# Antibody Fv variants against a CoA-binding domain-containing protein

Target, a CoA-binding domain-containing protein: MTFINPSNEEIYSILEKAKRIAVVGLSNKPERTSYHVSQVMQSAGYEIIPVNPVLAGQKILGETVYATLQEVPGQIDIVDIFRRSEFLLDIAKEFNKIDADVFWAQLGIEDEETATYLKEHGHQVIMNRCIKIEYGKMNEVK

Starting Fv, numbered sequentially along each chain: VH: QVQLQESGPGLVKPSETLSLTCTVSGFSISKYAWHWVRQAPGKGLEWLGVIYQDGSTLYNTPFTSRLTISVDTSKNQFSLKLSSVTAADTAVYYCARAEFDYLDHWGQGTLVTVSS VL: EIVLTQSPDFQSVTPKEKVTITCRASQSVMPSLHWYQQKPDQSPKLLIKHASTLHSGIPSRFSGSGSGTDFTLTINSLEAEDAATYYCQQTFQPPYTFGQGTKLEIK

Predicted starting complex, target first:
């Protein structure tokens, strides 16, 4: 069964409601896609929470980096993922253990087994979509 | 590697529809966003609109009622239709690819003249 | 809509000089500000993406900087082939507007 993303209306509703975005695989290098996409979302008013085991304890975009999703305090609206597709299932298992609403894999990142796992556990899933692009499309509709 | 080629009539009569096609080679058209940009003679660049991977479109405000951008994945092409043209629509029309948001590949451009 | 205002509109420059061109946005657009070069009778070419990242194949004499609303394109040690019109573009929010252009000519 092929995974199908939520409708555009559902995606925009997710973005309108969200405040806290945990970013898995956020780089500290400004030239990397994860950095500039997250910077746009931060400029738009979202709280960006970097998650990267290699960079834990550093600051990215002025925010403290956590080693794992489980260490992030409080509820997470969106878990935003910039890791290669082969890591998605492991990240989804971590996601399933925390208080988080939406699993969002960035453009070019998707995995059918991961989508099946998350849907079977009742989670909202977005894959192969750039959060910056969807935010821009949402604002054009308004 | 990646090549974009605009094609279409170079002359369009006022009140008619300007129609252009951009043929893409080297990449699957379904994996990127595709833009149209134009440049009136002696003037600057004007962004017209974009079609995204999911088929959704955004158009620059002055063009929302006149502009249609569409994709034909079977031919690896995307197109522009601009209705009700006037002399003010005379320009070089460029198609362009967006990997993320910047325009990293551009066609050669095609001049369209609107004249009776 | 976000307006980008470039300065100057035109500049006559001497080879080997350092040249700066500015782009001011009507609201913050960081990091989604890009620079393009257009030589006479040619298509635009991407130079700088996301304010400061040099695009692949572009000479290192080009650099970009800036934050928020104020951005600068710098050409260190200008070469004759750099005579062109330069445009900034924002892609922070649609519509994805361009600046009006800055034309550089060699003295």
């Amino acid at each position: 069964m092929t995974f199908i993303n939520p409708s555009n209306e559902e995606i925009y509703s997710i973005l309108e409601k969200a405040k806290r975005i945990a970013v898995v695989g956020l780089s500290n290098k400004p030239e990397r896609t994860s950095y500039h996409v997250s910077q746009v979302m931060q400029s738009a008013g979202y709280e960006i929470i970097p998650v990267n085991p290699v960079l834990a304890g550093q600051k990215i975009l002025g925010e403290t980096v956590y080693a794992t999703l489980q260490e992030v305090p409080g509820q997470i609206d969106i878990v935003d993922i910039f890791r290669r597709s082969e890591f998605l299932l492991d990240i989804a298992k971590e996601f399933n253990k925390i208080d988080a609403d939406v699993f969002w894999a960035q453009l070019g990142i998707e995995d059918e087994e991961t989508a099946t796992y998350l849907k079977e556990h009742g989670h909202q899933v977005i894959m192969n979509r750039c959060i910056k692009i969807e935010y821009g499309k949402m604002n054009e509709v308004k | 590697q990646v090549q974009l080629q605009e094609s279409g009539p170079g002359l369009v009569k006022p009140s008619e529809t300007l129609s252009l096609t951009c043929t893409v080679s080297g990449f699957s058209i379904s994996k990127y966003a595709w833009h149209w940009v134009r440049q009136a003679p002696g003037k600057g660049l004007e962004w017209l609109g974009v079609i995204y991977q999911d088929g959704s479109t955004l158009y620059n405000t002055p063009f929302t009622s006149r502009l249609t951008i569409s994709v034909d994945t079977s031919k690896n092409q995307f197109s522009l239709k601009l209705s009700s043209v006037t002399a003010a629509d005379t320009a070089v029309y460029y198609c362009a690819r967006a990997e993320f948001d910047y325009l990293d590949h551009w066609g050669q451009g095609t001049l369209v003249t609107v004249s009776s | 809509e976000i307006v980008l205002t470039q300065s100057p509109d035109f500049q006559s420059v001497t080879p080997k000089e350092k040249v700066t061109i500015t782009c001011r946005a009507s609201q913050s657009v960081m990091p989604s500000l890009h620079w393009y070069q257009q030589k006479p009778d040619q298509s635009p070419k991407l130079l700088i993406k996301h304010a400061s990242t040099l695009h692949s194949g572009i000479p290192s004499r080009f650099s970009g900087s800036g934050s928020g609303t104020d951005f600068t394109l710098t050409i260190n040690s200008l070469e004759a082939e750099d005579a062109a019109t330069y445009y900034c573009q924002q892609t922070f929010q649609p519509p994805y507007t361009f600046g009006q252009g800055t034309k550089l000519e060699i003295k």

All structures and effects on binding are computed predictions, not measurements.

## VL P31→S

VL P31, in CDR-L1, rests against target H36, Q39 and V40. With P31→S, the binder is predicted to hold the target about as tightly as the starting design, which remains the incumbent.

The serine hydrogen-bonds to target H36, and VL S32 gains a bond to target K132, but VH D54 loses its salt bridge to target K137. The gains and losses may cancel.

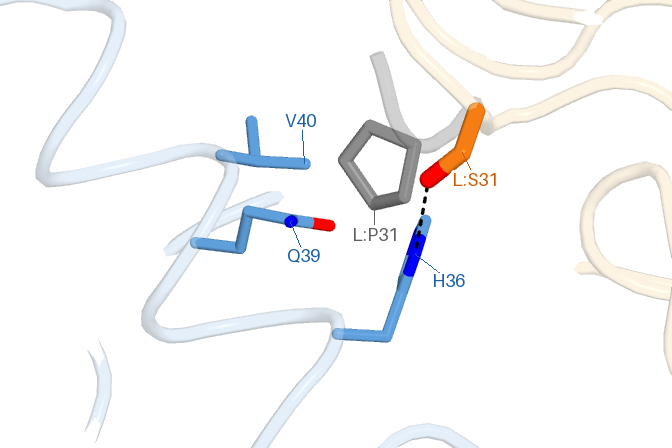
VL P31→S, with the old side chain in gray, the new one in orange, and target H36, Q39 and V40 in blue. Dashes in these pictures mark polar contacts in a single prediction; the discussion ignores those that don't recur across predictions.

## VL P94→L

VL P94, in CDR-L3, lies against target G136 and E140. In the P94→L mutant, predicted binding is greatly diminished, and the incumbent stays.

The mutant cannot be placed reliably on the target, so there are no contacts to explain the loss.

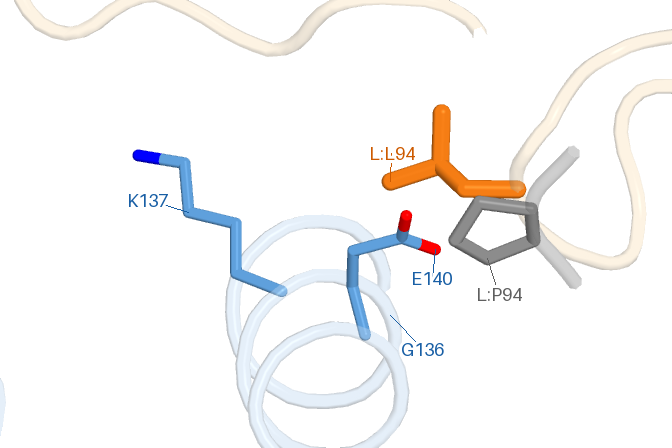
VL P94→L with target G136, K137 and E140.

## VH L58→S

VH L58, in CDR-H2, touches target E140. The L58→S variant seems, by prediction, to bind far more strongly than the incumbent, and replaces it.

The serine hydrogen-bonds to target E140, and VL Q93 comes to rest on target G136. A small hydroxyl probably suits this site because it offers the carboxylate a polar partner, which leucine cannot.

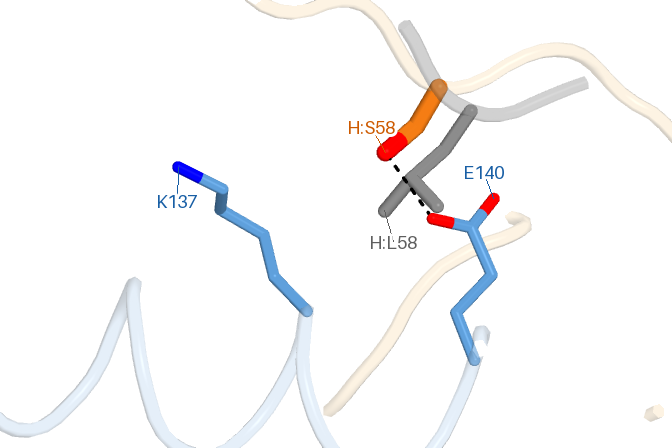
VH L58→S with target K137 and E140.

## VH E99→F

VH E99, in CDR-H3, only grazes target L107. Computed binding after E99→F is sharply reduced, and the glutamate is retained.

No dependable bound structure emerges, leaving the cause uncertain. Since the glutamate makes so little contact, exchanging it for a bulky ring may disturb the loop itself.

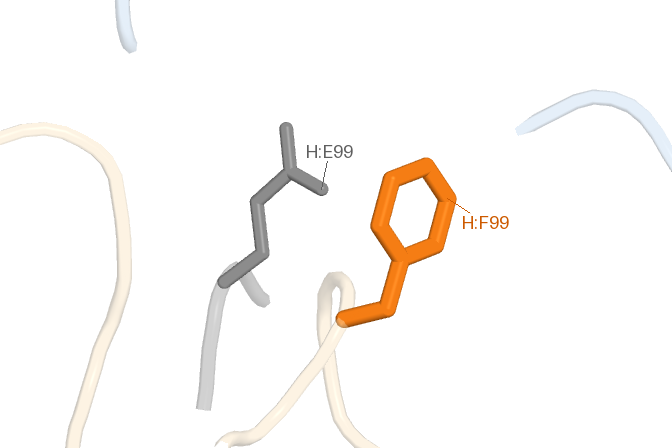
VH E99→F, with no target residue close enough to be drawn.

## VH F100→L and VL M30→V

VH F100, in CDR-H3, sits against target T33 and L107, while VL M30, in CDR-L1, brushes target Q39 and S43. Together, F100→L and M30→V boost predicted affinity, and both are carried forward.

VH L100 settles against target C130 and I133, and VL V30 lightly touches target Q39, V40 and S43. Leucine may fit this nonpolar patch better than a rigid ring, although neither change is tested alone.

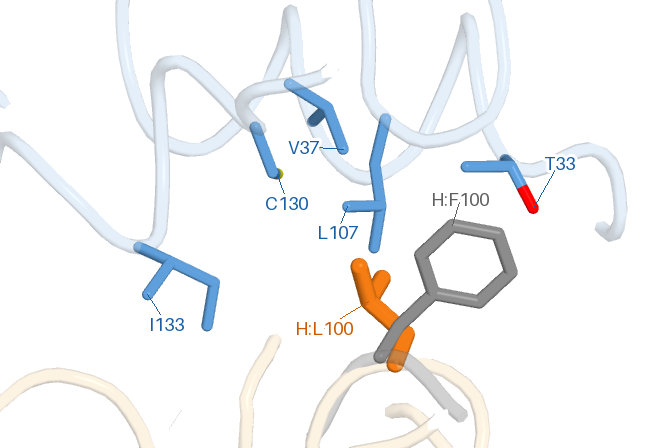
VH F100→L with target T33, V37, L107, C130 and I133.

## VH Q53→H

VH Q53, in CDR-H2, contacts target L107. When the Q53→H variant is assessed, it is predicted to bind about as strongly as the incumbent, which stays.

The histidine keeps that contact and adds a hydrogen bond to the backbone of target N128. The bond may do little more than repay the cost of displacing water.

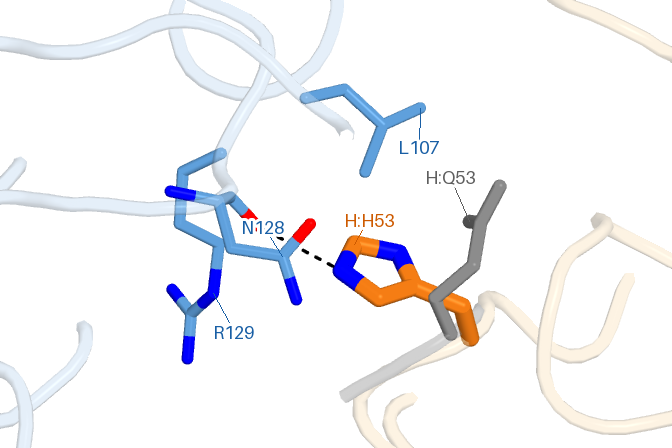
VH Q53→H with target L107, N128 and R129.

## VL T53→R

VL T53, in CDR-L2, makes only glancing contact with target E31 and H36. With T53→R, the binder is expected to hold the target less tightly, and the change is dropped.

The arginine lies against target E31 without forming a salt bridge. Elsewhere, VH D101 gains a hydrogen bond to target H36, and VH D54 no longer packs against target R129. Confining a long, charged side chain without pairing its charge may account for the loss.

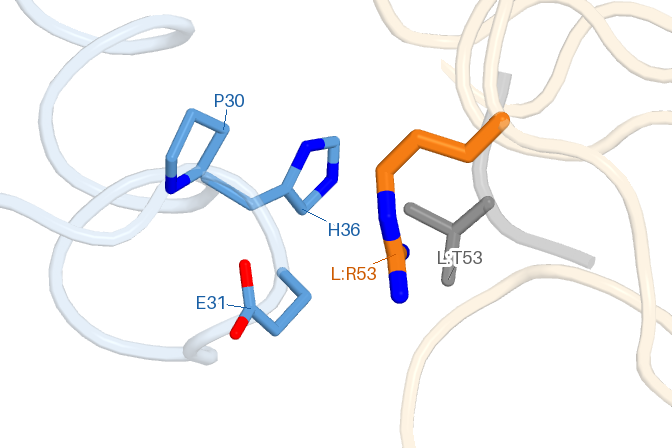
VL T53→R with target P30, E31 and H36.

## VL P94→L in the updated background

In the current incumbent, VL P94 still meets target G136 and E140. In this P94→L mutant, predicted binding is essentially preserved, and the proline is kept.

The leucine touches target E140, but both it and VL Q93 lose their packing against target G136. The same change is very costly in the starting design, so its effect seems to depend on the surrounding sequence. The contacts do not show why.

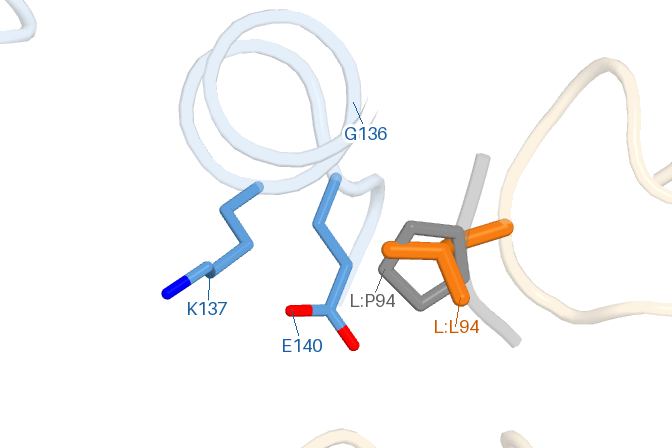
VL P94→L in the updated background, with target G136, K137 and E140.

## VL P31→S and VL F92→L

VL P31 lies against target H36, Q39 and V40, and VL F92, in CDR-L3, against target V40 and Y135. The variant with P31→S and F92→L seems, as modelled, to bind more strongly than the incumbent, and takes its place.

VL S31 hydrogen-bonds to target H36 and Q39, while VL L92 only skims target V40, K132 and G136. VL V30 now sits firmly against target Q39, V40 and S43, suggesting that CDR-L1 fits this helix more closely. P31→S alone is neutral in the starting design, but the background differs here, so neither change can take sole credit.

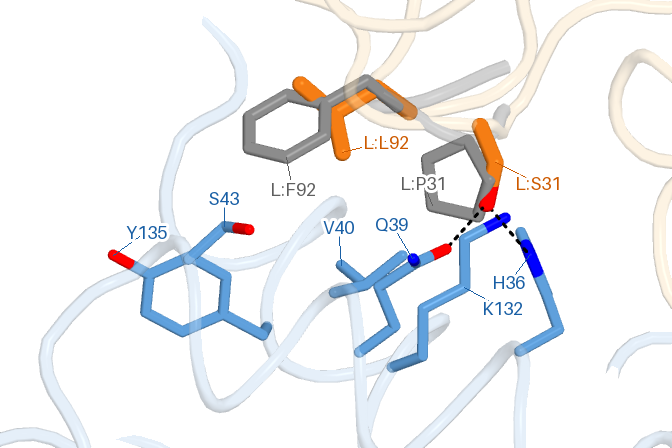
VL P31→S and VL F92→L with target H36, Q39, V40, S43, K132 and Y135.

## VL S32→T and VL T53→I

VL S32, in CDR-L1, hydrogen-bonds to target H36 and K132, and VL T53 now rests on target E31. Computed binding after S32→T and T53→I is roughly unchanged, and neither is adopted.

VL T32 leans on target H36 without the serine's hydrogen bonds, and VL I53 stays on target E31. VH L100 exchanges target I133 for T33. The new packing may offset the lost bonds.

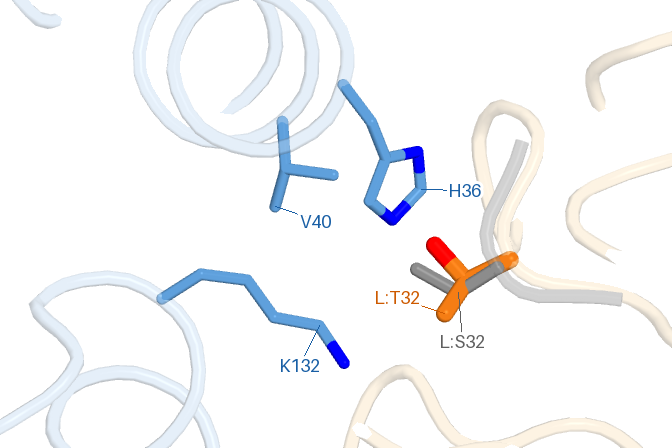
VL S32→T with target H36, V40 and K132.

## VL V30→Y and VL H50→Y

VL V30 contacts target Q39, V40 and S43, while VL H50, in CDR-L2, abuts target H36. By prediction, V30→Y with H50→Y probably does little to affinity, and the incumbent stands.

VL Y30 reaches target S43 and A44, and VL Y50 covers target H36 and V40. VL S31 and S32 lose their hydrogen bonds to target H36, while VL T53 gains one. The rings appear to redistribute contacts along the helix without improving the overall fit.

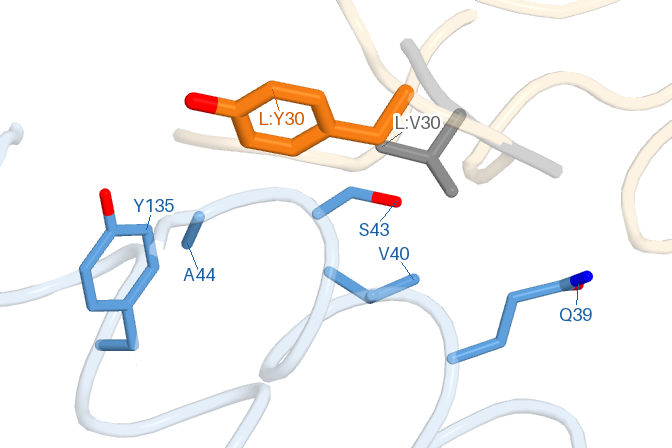
VL V30→Y with target Q39, V40, S43, A44 and Y135.

## VL T53→V

VL T53 sits against E31, in a target loop. Assessed for target binding, the T53→V variant is predicted to match the incumbent, which is retained.

Valine makes the same contact. It resembles threonine in shape but has no hydroxyl, so that group probably contributes little here.

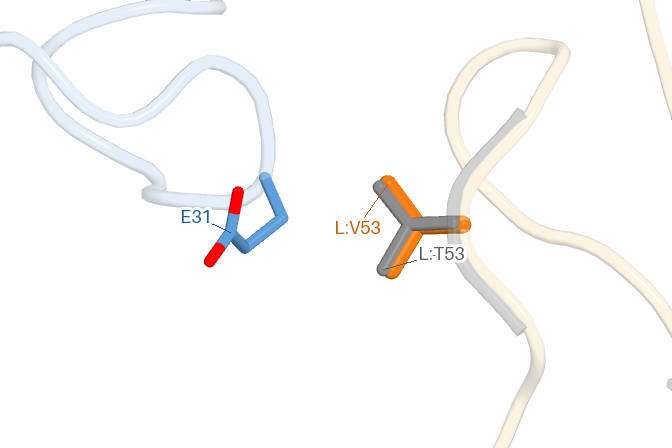
VL T53→V with target E31.

## VH Y59→K and VL H50→T

VH Y59, in CDR-H2, scarcely reaches target E140, and VL H50 lies on target H36. With Y59→K and H50→T, the binder is predicted to hold the target about as tightly, and neither change is kept.

VH K59 remains at the margin, forming no salt bridge with target E140, and VL T50 still touches target H36. Hydrogen bonds from VL S32 to target H36 and from the VL T91 backbone to target K132 disappear. New packing between VH L100 and target T33 may compensate.

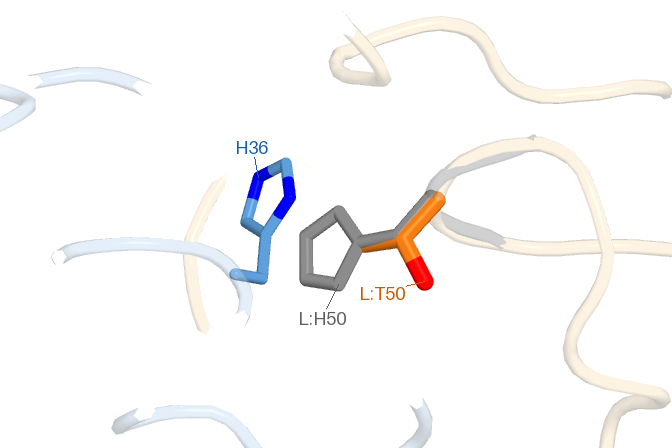
VL H50→T with target H36.

## VL S32→W and VL T53→N

VL S32 hydrogen-bonds to target H36 and K132, and VL T53 contacts target E31. In the mutant with S32→W and T53→N, predicted binding is greatly diminished, and the incumbent stays.

VL W32 spreads over target H36, V37, V40 and K132 without the serine's hydrogen bonds, while VL N53 hardly reaches target E31. Target K132 gains a backbone hydrogen bond with VL L92 but loses its salt bridge with VH D101. The indole plausibly crowds this polar site, although a contribution from T53→N cannot be excluded.

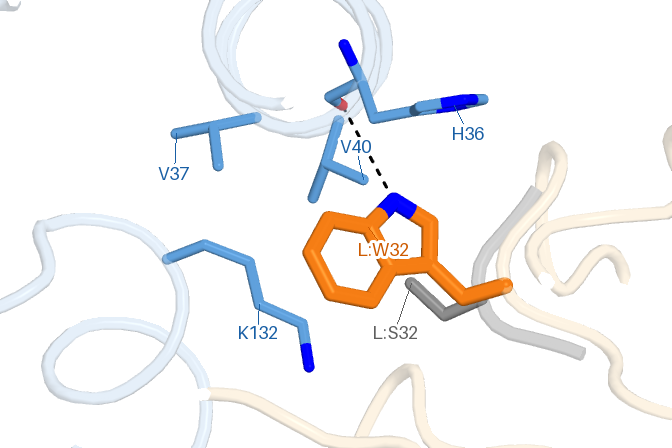
VL S32→W with target H36, V37, V40 and K132.

## VH L58→S and F100→L with VL M30→V, P31→S and F92→L

The best design carries these five changes. Its interface is modelled with confidence, and it is predicted to bind far more strongly than the starting Fv.

Final sequence: VH: QVQLQESGPGLVKPSETLSLTCTVSGFSISKYAWHWVRQAPGKGLEWLGVIYQDGSTSYNTPFTSRLTISVDTSKNQFSLKLSSVTAADTAVYYCARAELDYLDHWGQGTLVTVSS VL: EIVLTQSPDFQSVTPKEKVTITCRASQSVVSSLHWYQQKPDQSPKLLIKHASTLHSGIPSRFSGSGSGTDFTLTINSLEAEDAATYYCQQTLQPPYTFGQGTKLEIK

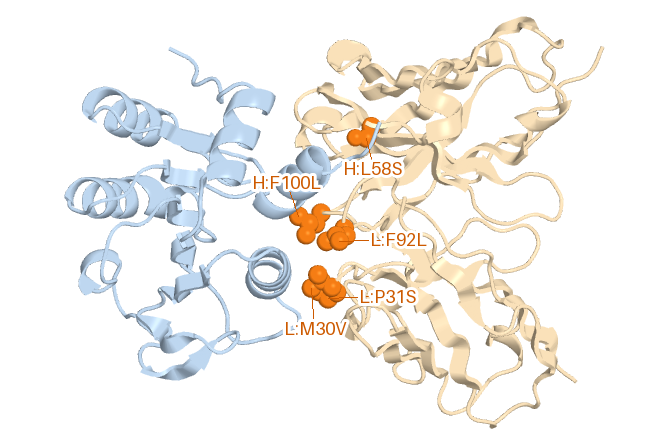
The whole final complex, with the target in pale blue, the binder in pale orange, and side chains that differ from the start as orange spheres.

## What the predictions favor

Along the target stretch from R129 to E140, the predictions favor polar partners for charged residues. The clearest case is serine rather than leucine at VH 58, facing target E140. VH D101 pairs with target K132, VH D54 with target R129 and K137, and VH S56 hydrogen-bonds to target K137, although these three positions are not varied. VH Y52 and L100 supply aromatic and aliphatic packing around target I133.

Along the target helix from H36 to S43, the favored combination is compact: valine at VL 30 for packing and serines at VL 31 and 32 for hydrogen bonding, accompanied by leucine at VL 92. Most of this evidence comes from paired changes. VL 50 appears to accept varied side chains against target H36, and VL 53 accepts the β-branched threonine, valine or isoleucine.

The predictions disfavor phenylalanine at VH 99, arginine at VL 53, and tryptophan at VL 32 combined with asparagine at VL 53. Proline is the safer choice at VL 94, where leucine is neutral in one background and very costly in another.